Substitutions in a minibinder against glycine cleavage H-protein

The target is the glycine cleavage H-protein of Ignavigranum ruoffiae.

Target sequence: MKKDKELLYKLIEGKLNRVYLHPDTLAEIGEVEYINLHAAGPVEAGQVVANIEAEKAAIEIPIEKTGAIVKTNASVEAMPQILSLNKADENWLFEFEEA

Starting binder: LNTKKFKTLREALRELGREFLEEYREAERRYGENPETLEEYERIKEEIIERYGAERQRVIEEFKRRSQ

Predicted starting complex, target first:
């Protein structure tokens, strides 16, 4: 079964969302060892926006909605272990405005 | 990180990650729970991420060189 909900969207202001790796996905794949995030800019629904290599799996994550990545969390790419923290201010992947 | 202790990149990066998380959580305990130190806490988090990120790249390059 393909996973349609590998991302969790949290509205923070207007149309701006912080986007997280879904906790169920993180639990399934284990510790993330490498992550590459799509650069800021426009994206279309279905476009891959994250490539993750983890202990139990390697996955590509498509964005579910057309819009724009406003900001990418460079800290997460630099140190993927941030994803293991239970801190919403720190473990987001990108900030995203739905079209 | 002493990369000679590790046979694989995966093992080295796992240990580096453990060290990172330990230091990151310690910064939270020391500075992140006191309103008077929150600005320093943010600065320290950025320093920790920058330092470990650079070390991570160095470790990756070290193991890449070993495989040549």
């Amino acid at each position: 079964m393909k996973k349609d909900k590998e991302l969790l969207y949290k509205l923070i202001e207007g149309k701006l969302n912080r986007v997280y790796l879904h906790p169920d996905t993180l639990a399934e794949i284990g510790e993330v060892e490498y992550i590459n995030l799509h650069a800021a800019g426009p994206v279309e629904a279905g476009q891959v926006v994250a490539n993750i290599e983890a202990e139990k799996a390697a996955i590509e994550i498509p964005i579910e909605k057309t819009g724009a990545i406003v900001k990418t969390n460079a800290s997460v790419e630099a140190m993927p272990q941030i994803l293991s923290l239970n801190k919403a201010d720190e473990n987001w992947l990108f900030e995203f405005e739905e079209a | 990180l002493n990369t000679k202790k590790f046979k694989t990149l995966r093992e080295a990066l796992r240990e580096l990650g453990r060290e990172f998380l330990e230091e990151y959580r310690e910064a939270e305990r020391r500075y992140g729970e006191n309103p008077e130190t929150l600005e320093e806490y943010e600065r320290i988090k950025e320093e920790i991420i920058e330092r470990y990120g650079a070390e991570r790249q160095r470790v990756i390059e070290e193991f890449k060189r070993r495989s040549q």

All structures and effects on binding described here are computed, not measured, and each verdict reflects how a predicted interface was scored.

1. Tryptophan in place of the binder's Phe20, with serine in place of Glu28, is predicted to be severely damaging. In the parent, Phe20 rests against target Met79, Gln81 and Ile82, and Glu28 forms a salt bridge with target Lys87. The variant cannot be placed reliably. Crowding by the larger ring or loss of the ion pair could be responsible.

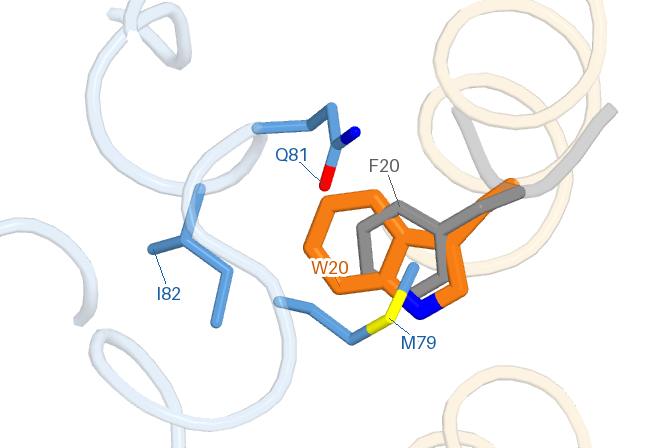
Tryptophan in place of Phe20 near target Met79, Gln81 and Ile82, with the old side chain gray, the new one orange and target residues blue. Throughout, dashed lines are the polar contacts of just the one model drawn; the discussion ignores those that don't recur across predictions.

2. With tyrosine in place of Leu21 and glutamate in place of Lys45, the binder ranks lower. The tyrosine retains leucine's contacts with target Gln81 and Leu85, reaches Ser84, and hydrogen-bonds to Glu31 and the Gln81 backbone. Glu45, however, turns a salt bridge with target Glu90 into a meeting of like charges, which plausibly outweighs those gains.

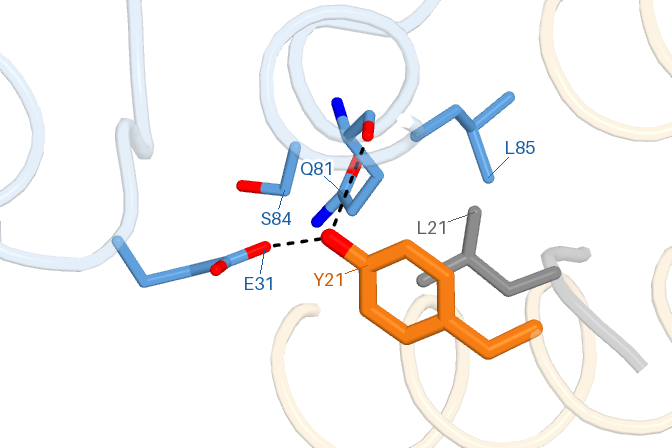
Tyrosine in place of Leu21, with target Glu31, Gln81, Ser84 and Leu85.

3. Leucine in place of Ile49, alone, is computed to be strongly unfavorable. The isoleucine, on the binder's second helix, lies against target Ser75 and Ile82; its isomer yields no dependable complex. Since only the branching differs, this site appears sensitive to shape.

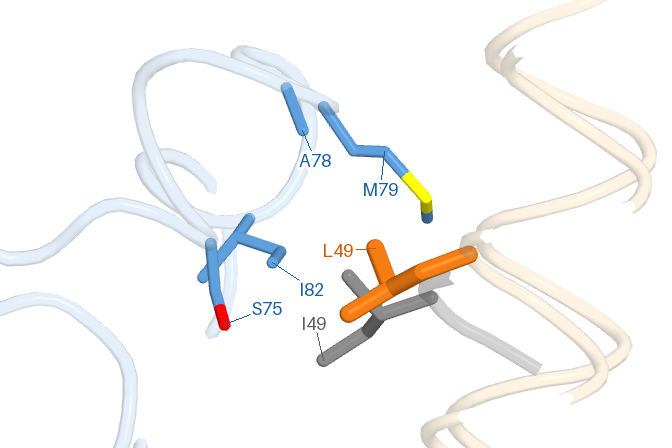
Leucine in place of Ile49, with target Ser75, Ala78, Met79 and Ile82.

4. Proline in place of Leu21 and asparagine in place of Glu28 rank far worse, leaving no credible binding mode. Proline may distort the first helix where leucine meets target Gln81 and Leu85, while neutral asparagine cannot form the salt bridge to Lys87.

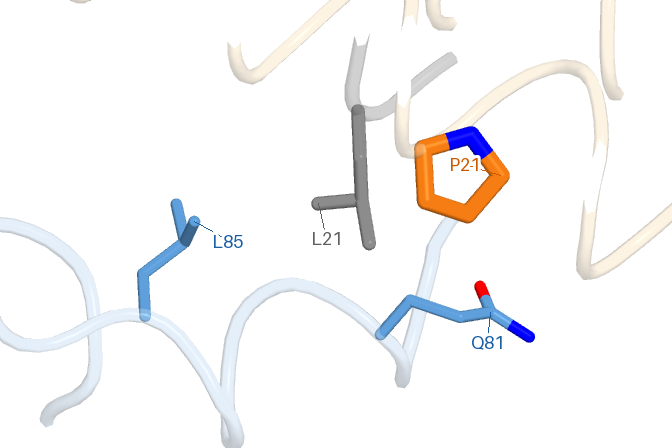
Proline in place of Leu21, with target Gln81 and Leu85.

5. Arginine in place of Glu28, together with proline in place of Gly53, is predicted to be advantageous, and the variant becomes the parent. Arg28 gives up the bridge to target Lys87 and only skims that region, but Pro53 settles against target Ala78, which glycine scarcely reached. The binder shifts: its Arg10 bonds to the target's Ala54 backbone, Arg14 pairs with Glu33, and Tyr24 meets Met79. In exchange, Phe20 leaves Ile82, and Arg56 leaves Glu33 and Met79.

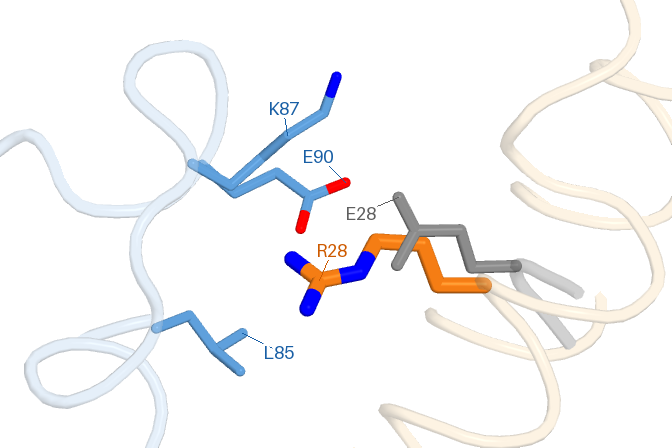
Arginine in place of Glu28, with target Leu85, Lys87 and Glu90.

6. A variant with isoleucine in place of Phe20, phenylalanine in place of Arg28 and valine in place of Pro53 is inferior by the score. Ile20 still meets target Met79 and Phe28 leans on Lys87, but Val53 merely grazes Ala78. Binder Ile48 and Ile49 also lose Met79 and Ile82, respectively, suggesting a looser second helix.

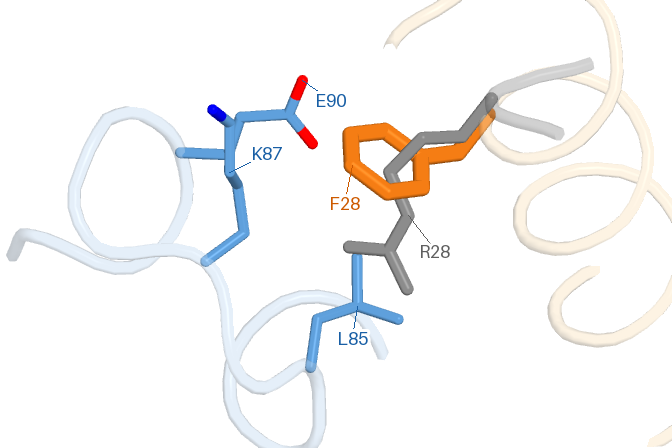
Phenylalanine in place of Arg28, with target Leu85, Lys87 and Glu90.

7. Serine in place of Leu21, phenylalanine in place of Ile48 and isoleucine in place of Tyr52 rank much lower, and the binder's placement becomes uncertain. Leu21 had covered target Gln81 and Leu85, Ile48 had touched Met79, and Tyr52 had met Met79 and hydrogen-bonded to Gln81. Reshaping so much of the nonpolar face probably spoils the fit, though no one substitution can be blamed.

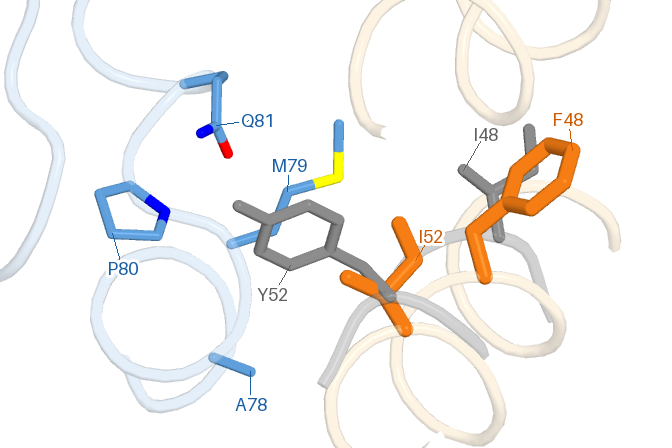
Isoleucine in place of Tyr52 and phenylalanine in place of Ile48, laid onto the parent's pose, with target Ala78, Met79, Pro80 and Gln81.

8. Phenylalanine in place of both Tyr41 and Tyr52, with proline in place of Ile49, is computed to be favorable, and all three are carried forward. The lost hydroxyls take with them hydrogen bonds to target Glu90 and Gln81. Phe52 nevertheless stays against Met79 and Gln81, and Pro49 keeps isoleucine's contacts with Ser75, Met79 and Ile82. Binder Lys45 now lies along Glu90, while Ile48 leaves Met79 and Arg28 nears the like charge of Lys87. These contacts do not clearly account for the gain.

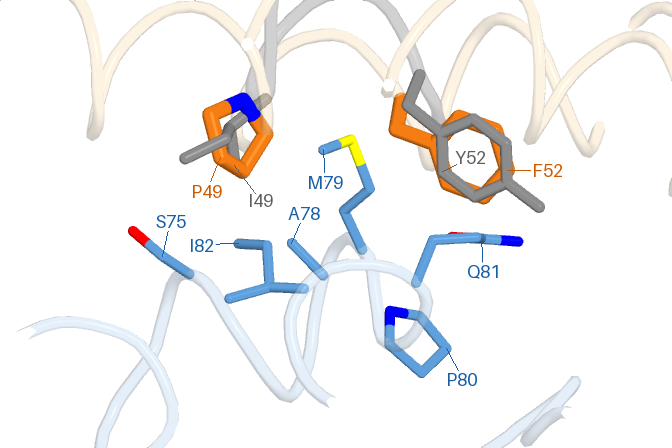
Proline in place of Ile49 and phenylalanine in place of Tyr52, with target Ser75, Ala78, Met79, Pro80, Gln81 and Ile82.

9. Leucine in place of both Glu46 and Pro49, with glutamate in place of Gln57, is predicted to be highly damaging. Positions 46 and 57 have little or no contact either way. Leu49 keeps only target Ser75, losing Met79 and Ile82, and the binder's Phe20 and Pro53 slip off Met79 and Ala78. Together with round 3, this points to a poor fit for leucine at 49.

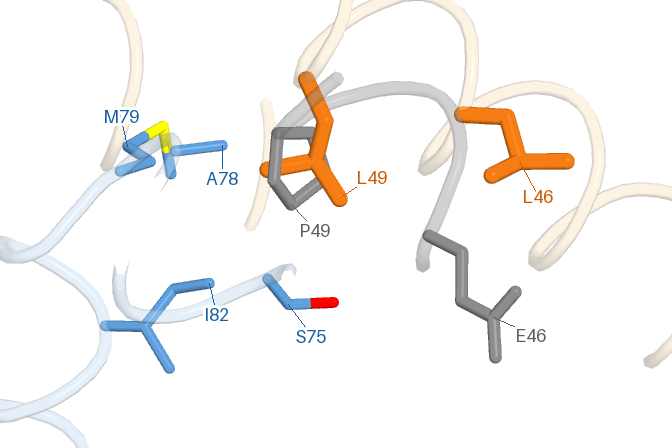
Leucine in place of Pro49 and Glu46, with target Ser75, Ala78, Met79 and Ile82.

10. Proline in place of Arg14 ranks worse. The arginine's salt bridge, in this parent to target Glu55, disappears, as does the bridge from binder Arg10 to Glu33. Both the missing charge and a disturbed first helix may weaken the hold on this acidic patch.

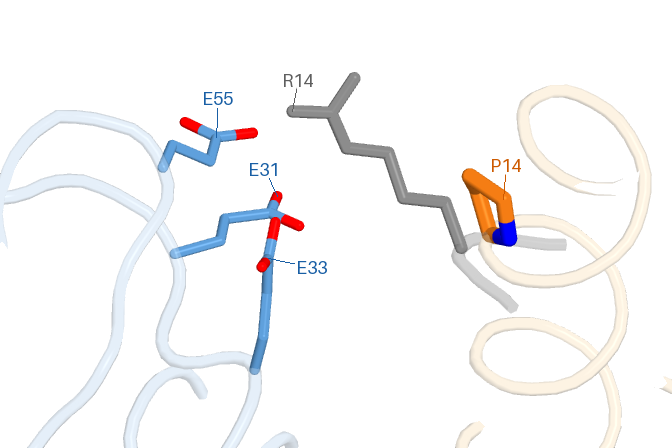
Proline in place of Arg14, with target Glu31, Glu33 and Glu55.

11. Glutamate in place of Arg25 is superior by the score and is retained in the new parent. Either side chain, on the binder's first helix, rests against target Leu85, so the contacts leave the improvement unexplained. Reversing the charge might ease longer-range repulsion in an arginine-rich helix.

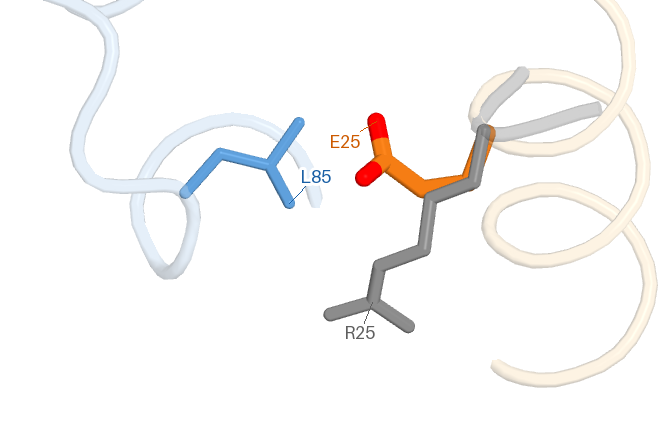
Glutamate in place of Arg25, with target Leu85.

12. Tyrosine in place of Phe52 is predicted to be tolerated, ranking about level, and the parent keeps phenylalanine. Both rings lie against target Met79 and Gln81, and tyrosine restores the hydrogen bond to Gln81. That bond seems to add little, perhaps because it only replaces bonds to water.

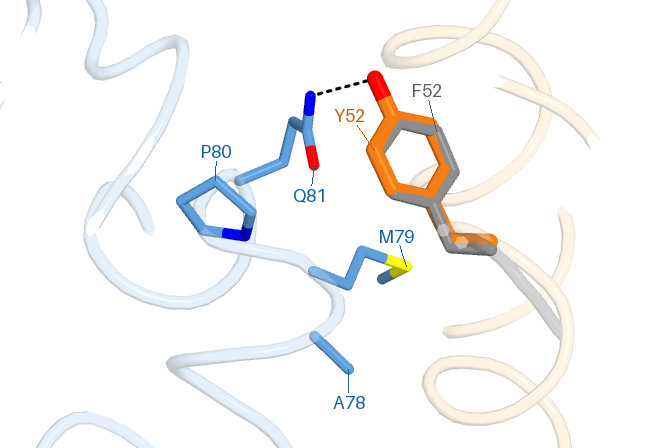
Tyrosine in place of Phe52, with target Ala78, Met79, Pro80 and Gln81.

13. With asparagine in place of Arg14, methionine in place of Phe20 and glutamine in place of Arg28, the design ranks far lower and has no trustworthy arrangement on the target. In the current parent, Arg14 pairs with target Glu31 and Arg28 with Glu90, while Phe20 meets Met79. Neutral amides cannot sustain those salt bridges, although the loss of the ring may also contribute.

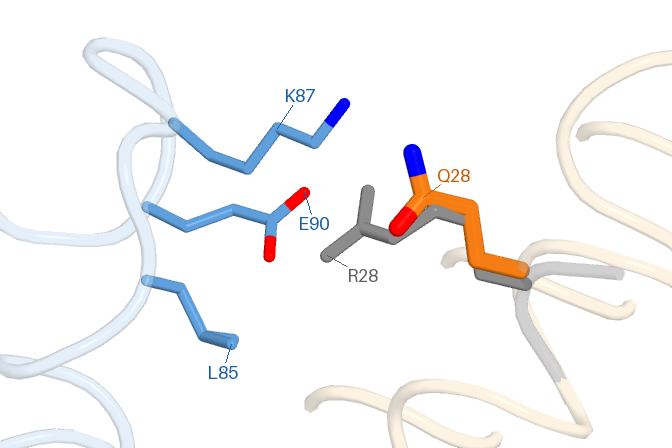
Glutamine in place of Arg28, laid onto the parent's pose, with target Leu85, Lys87 and Glu90.

14. Glycine in place of Pro53, a return to the starting residue, is computed to be unfavorable. Contact with target Ala78 fades. Binder Phe20 regains Gln81 and Ile82, but Tyr24 loses Met79 and Ile82, and Glu25 loses Leu85. This round isolates the proline's contribution: its ring appears to seat the binder in a way that benefits the other helix too.

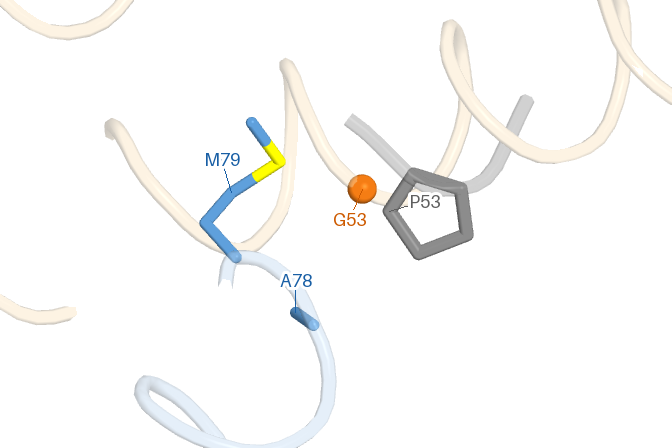
Glycine in place of Pro53, with target Ala78 and Met79.

15. Tyrosine in place of Arg10, glutamate in place of Lys45 and isoleucine in place of Glu46 are together far inferior by the score, with no convincing complex. Arg10 had bridged to target Glu33 and bonded to the Glu55 backbone, and Lys45 had paired with Glu90; Glu46 only brushed Ser75. Removing positive charge opposite both acidic regions is the likely cause.

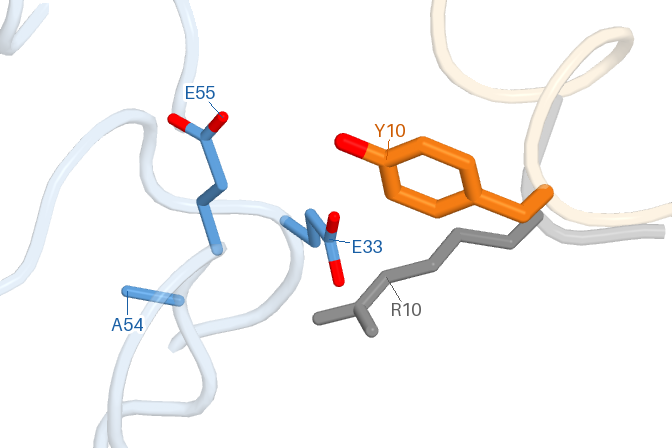
Tyrosine in place of Arg10, laid onto the parent's pose, with target Glu33, Ala54 and Glu55.

16. Lysine in place of Glu46 and valine in place of Pro49 leave the ranking essentially unchanged, and the parent stands. Lys46 makes no lasting contact. Val49 holds target Ser75 and Met79 but loses Ile82, while binder Leu21 gains Met79. Valine, branched close to the backbone like isoleucine, seems to fit where leucine does not.

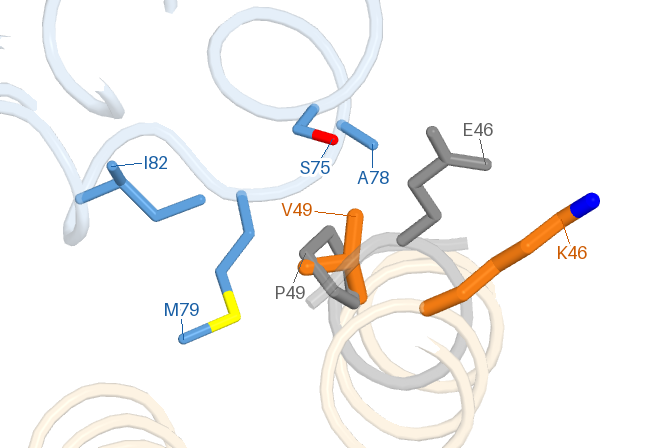
Valine in place of Pro49 and lysine in place of Glu46, with target Ser75, Ala78, Met79 and Ile82.

17. Lysine in place of both Arg10 and Gly17, with aspartate in place of Glu46, is predicted to be very damaging. Lys10 hardly reaches target Glu33, and Asp46 stays clear of the target. Lys17 bonds to the target's Glu33 backbone and touches Pro80, but binder Arg14 loses Glu31, and Leu21 and Tyr24 both leave Leu85. A long side chain at 17 may pry the first helix away, compounding the weaker contact at 10.

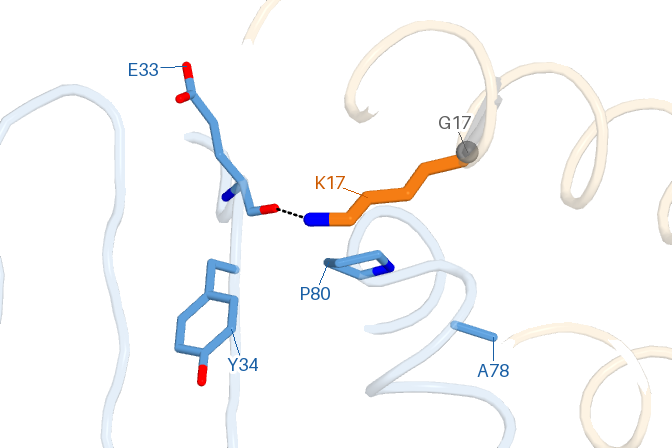
Lysine in place of Gly17, with the old binder laid onto the new pose, near target Glu33, Tyr34, Ala78 and Pro80.

The best design is the one from round 11, which ranks far higher than the start and has a confidently predicted interface. It carries Glu25, Arg28, Phe41, Pro49, Phe52 and Pro53.

Final binder: LNTKKFKTLREALRELGREFLEEYEEARRRYGENPETLEEFERIKEEIPERFPAERQRVIEEFKRRSQ

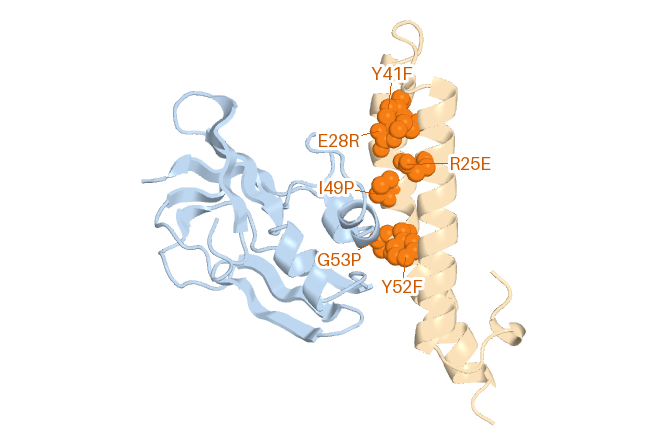
The final complex, with the target pale blue, the binder pale orange and the side chains that differ from the start as orange spheres.

The predictions favor a closely fitted, largely nonpolar face against the target's Ala78, Met79, Gln81, Ile82 and Leu85. On the binder's first helix, Phe20, Leu21 and Tyr24 supply it, with Tyr24 also hydrogen-bonding to target Glu90. On the second, they favor proline or valine at 49, either phenylalanine or tyrosine at 52, and proline at 53.

Around this face, the predictions favor positive side chains opposite the target's glutamates: Arg10 and Arg14 toward Glu33 and Glu31, and Arg28 and Lys45 toward Glu90. At binder position 25, however, glutamate ranks above arginine. The clearest choices to avoid are leucine at 49, glycine at 53 and proline at 14. Glutamate at 45 and lysine at 17 are also suspect, though each appears only alongside other substitutions.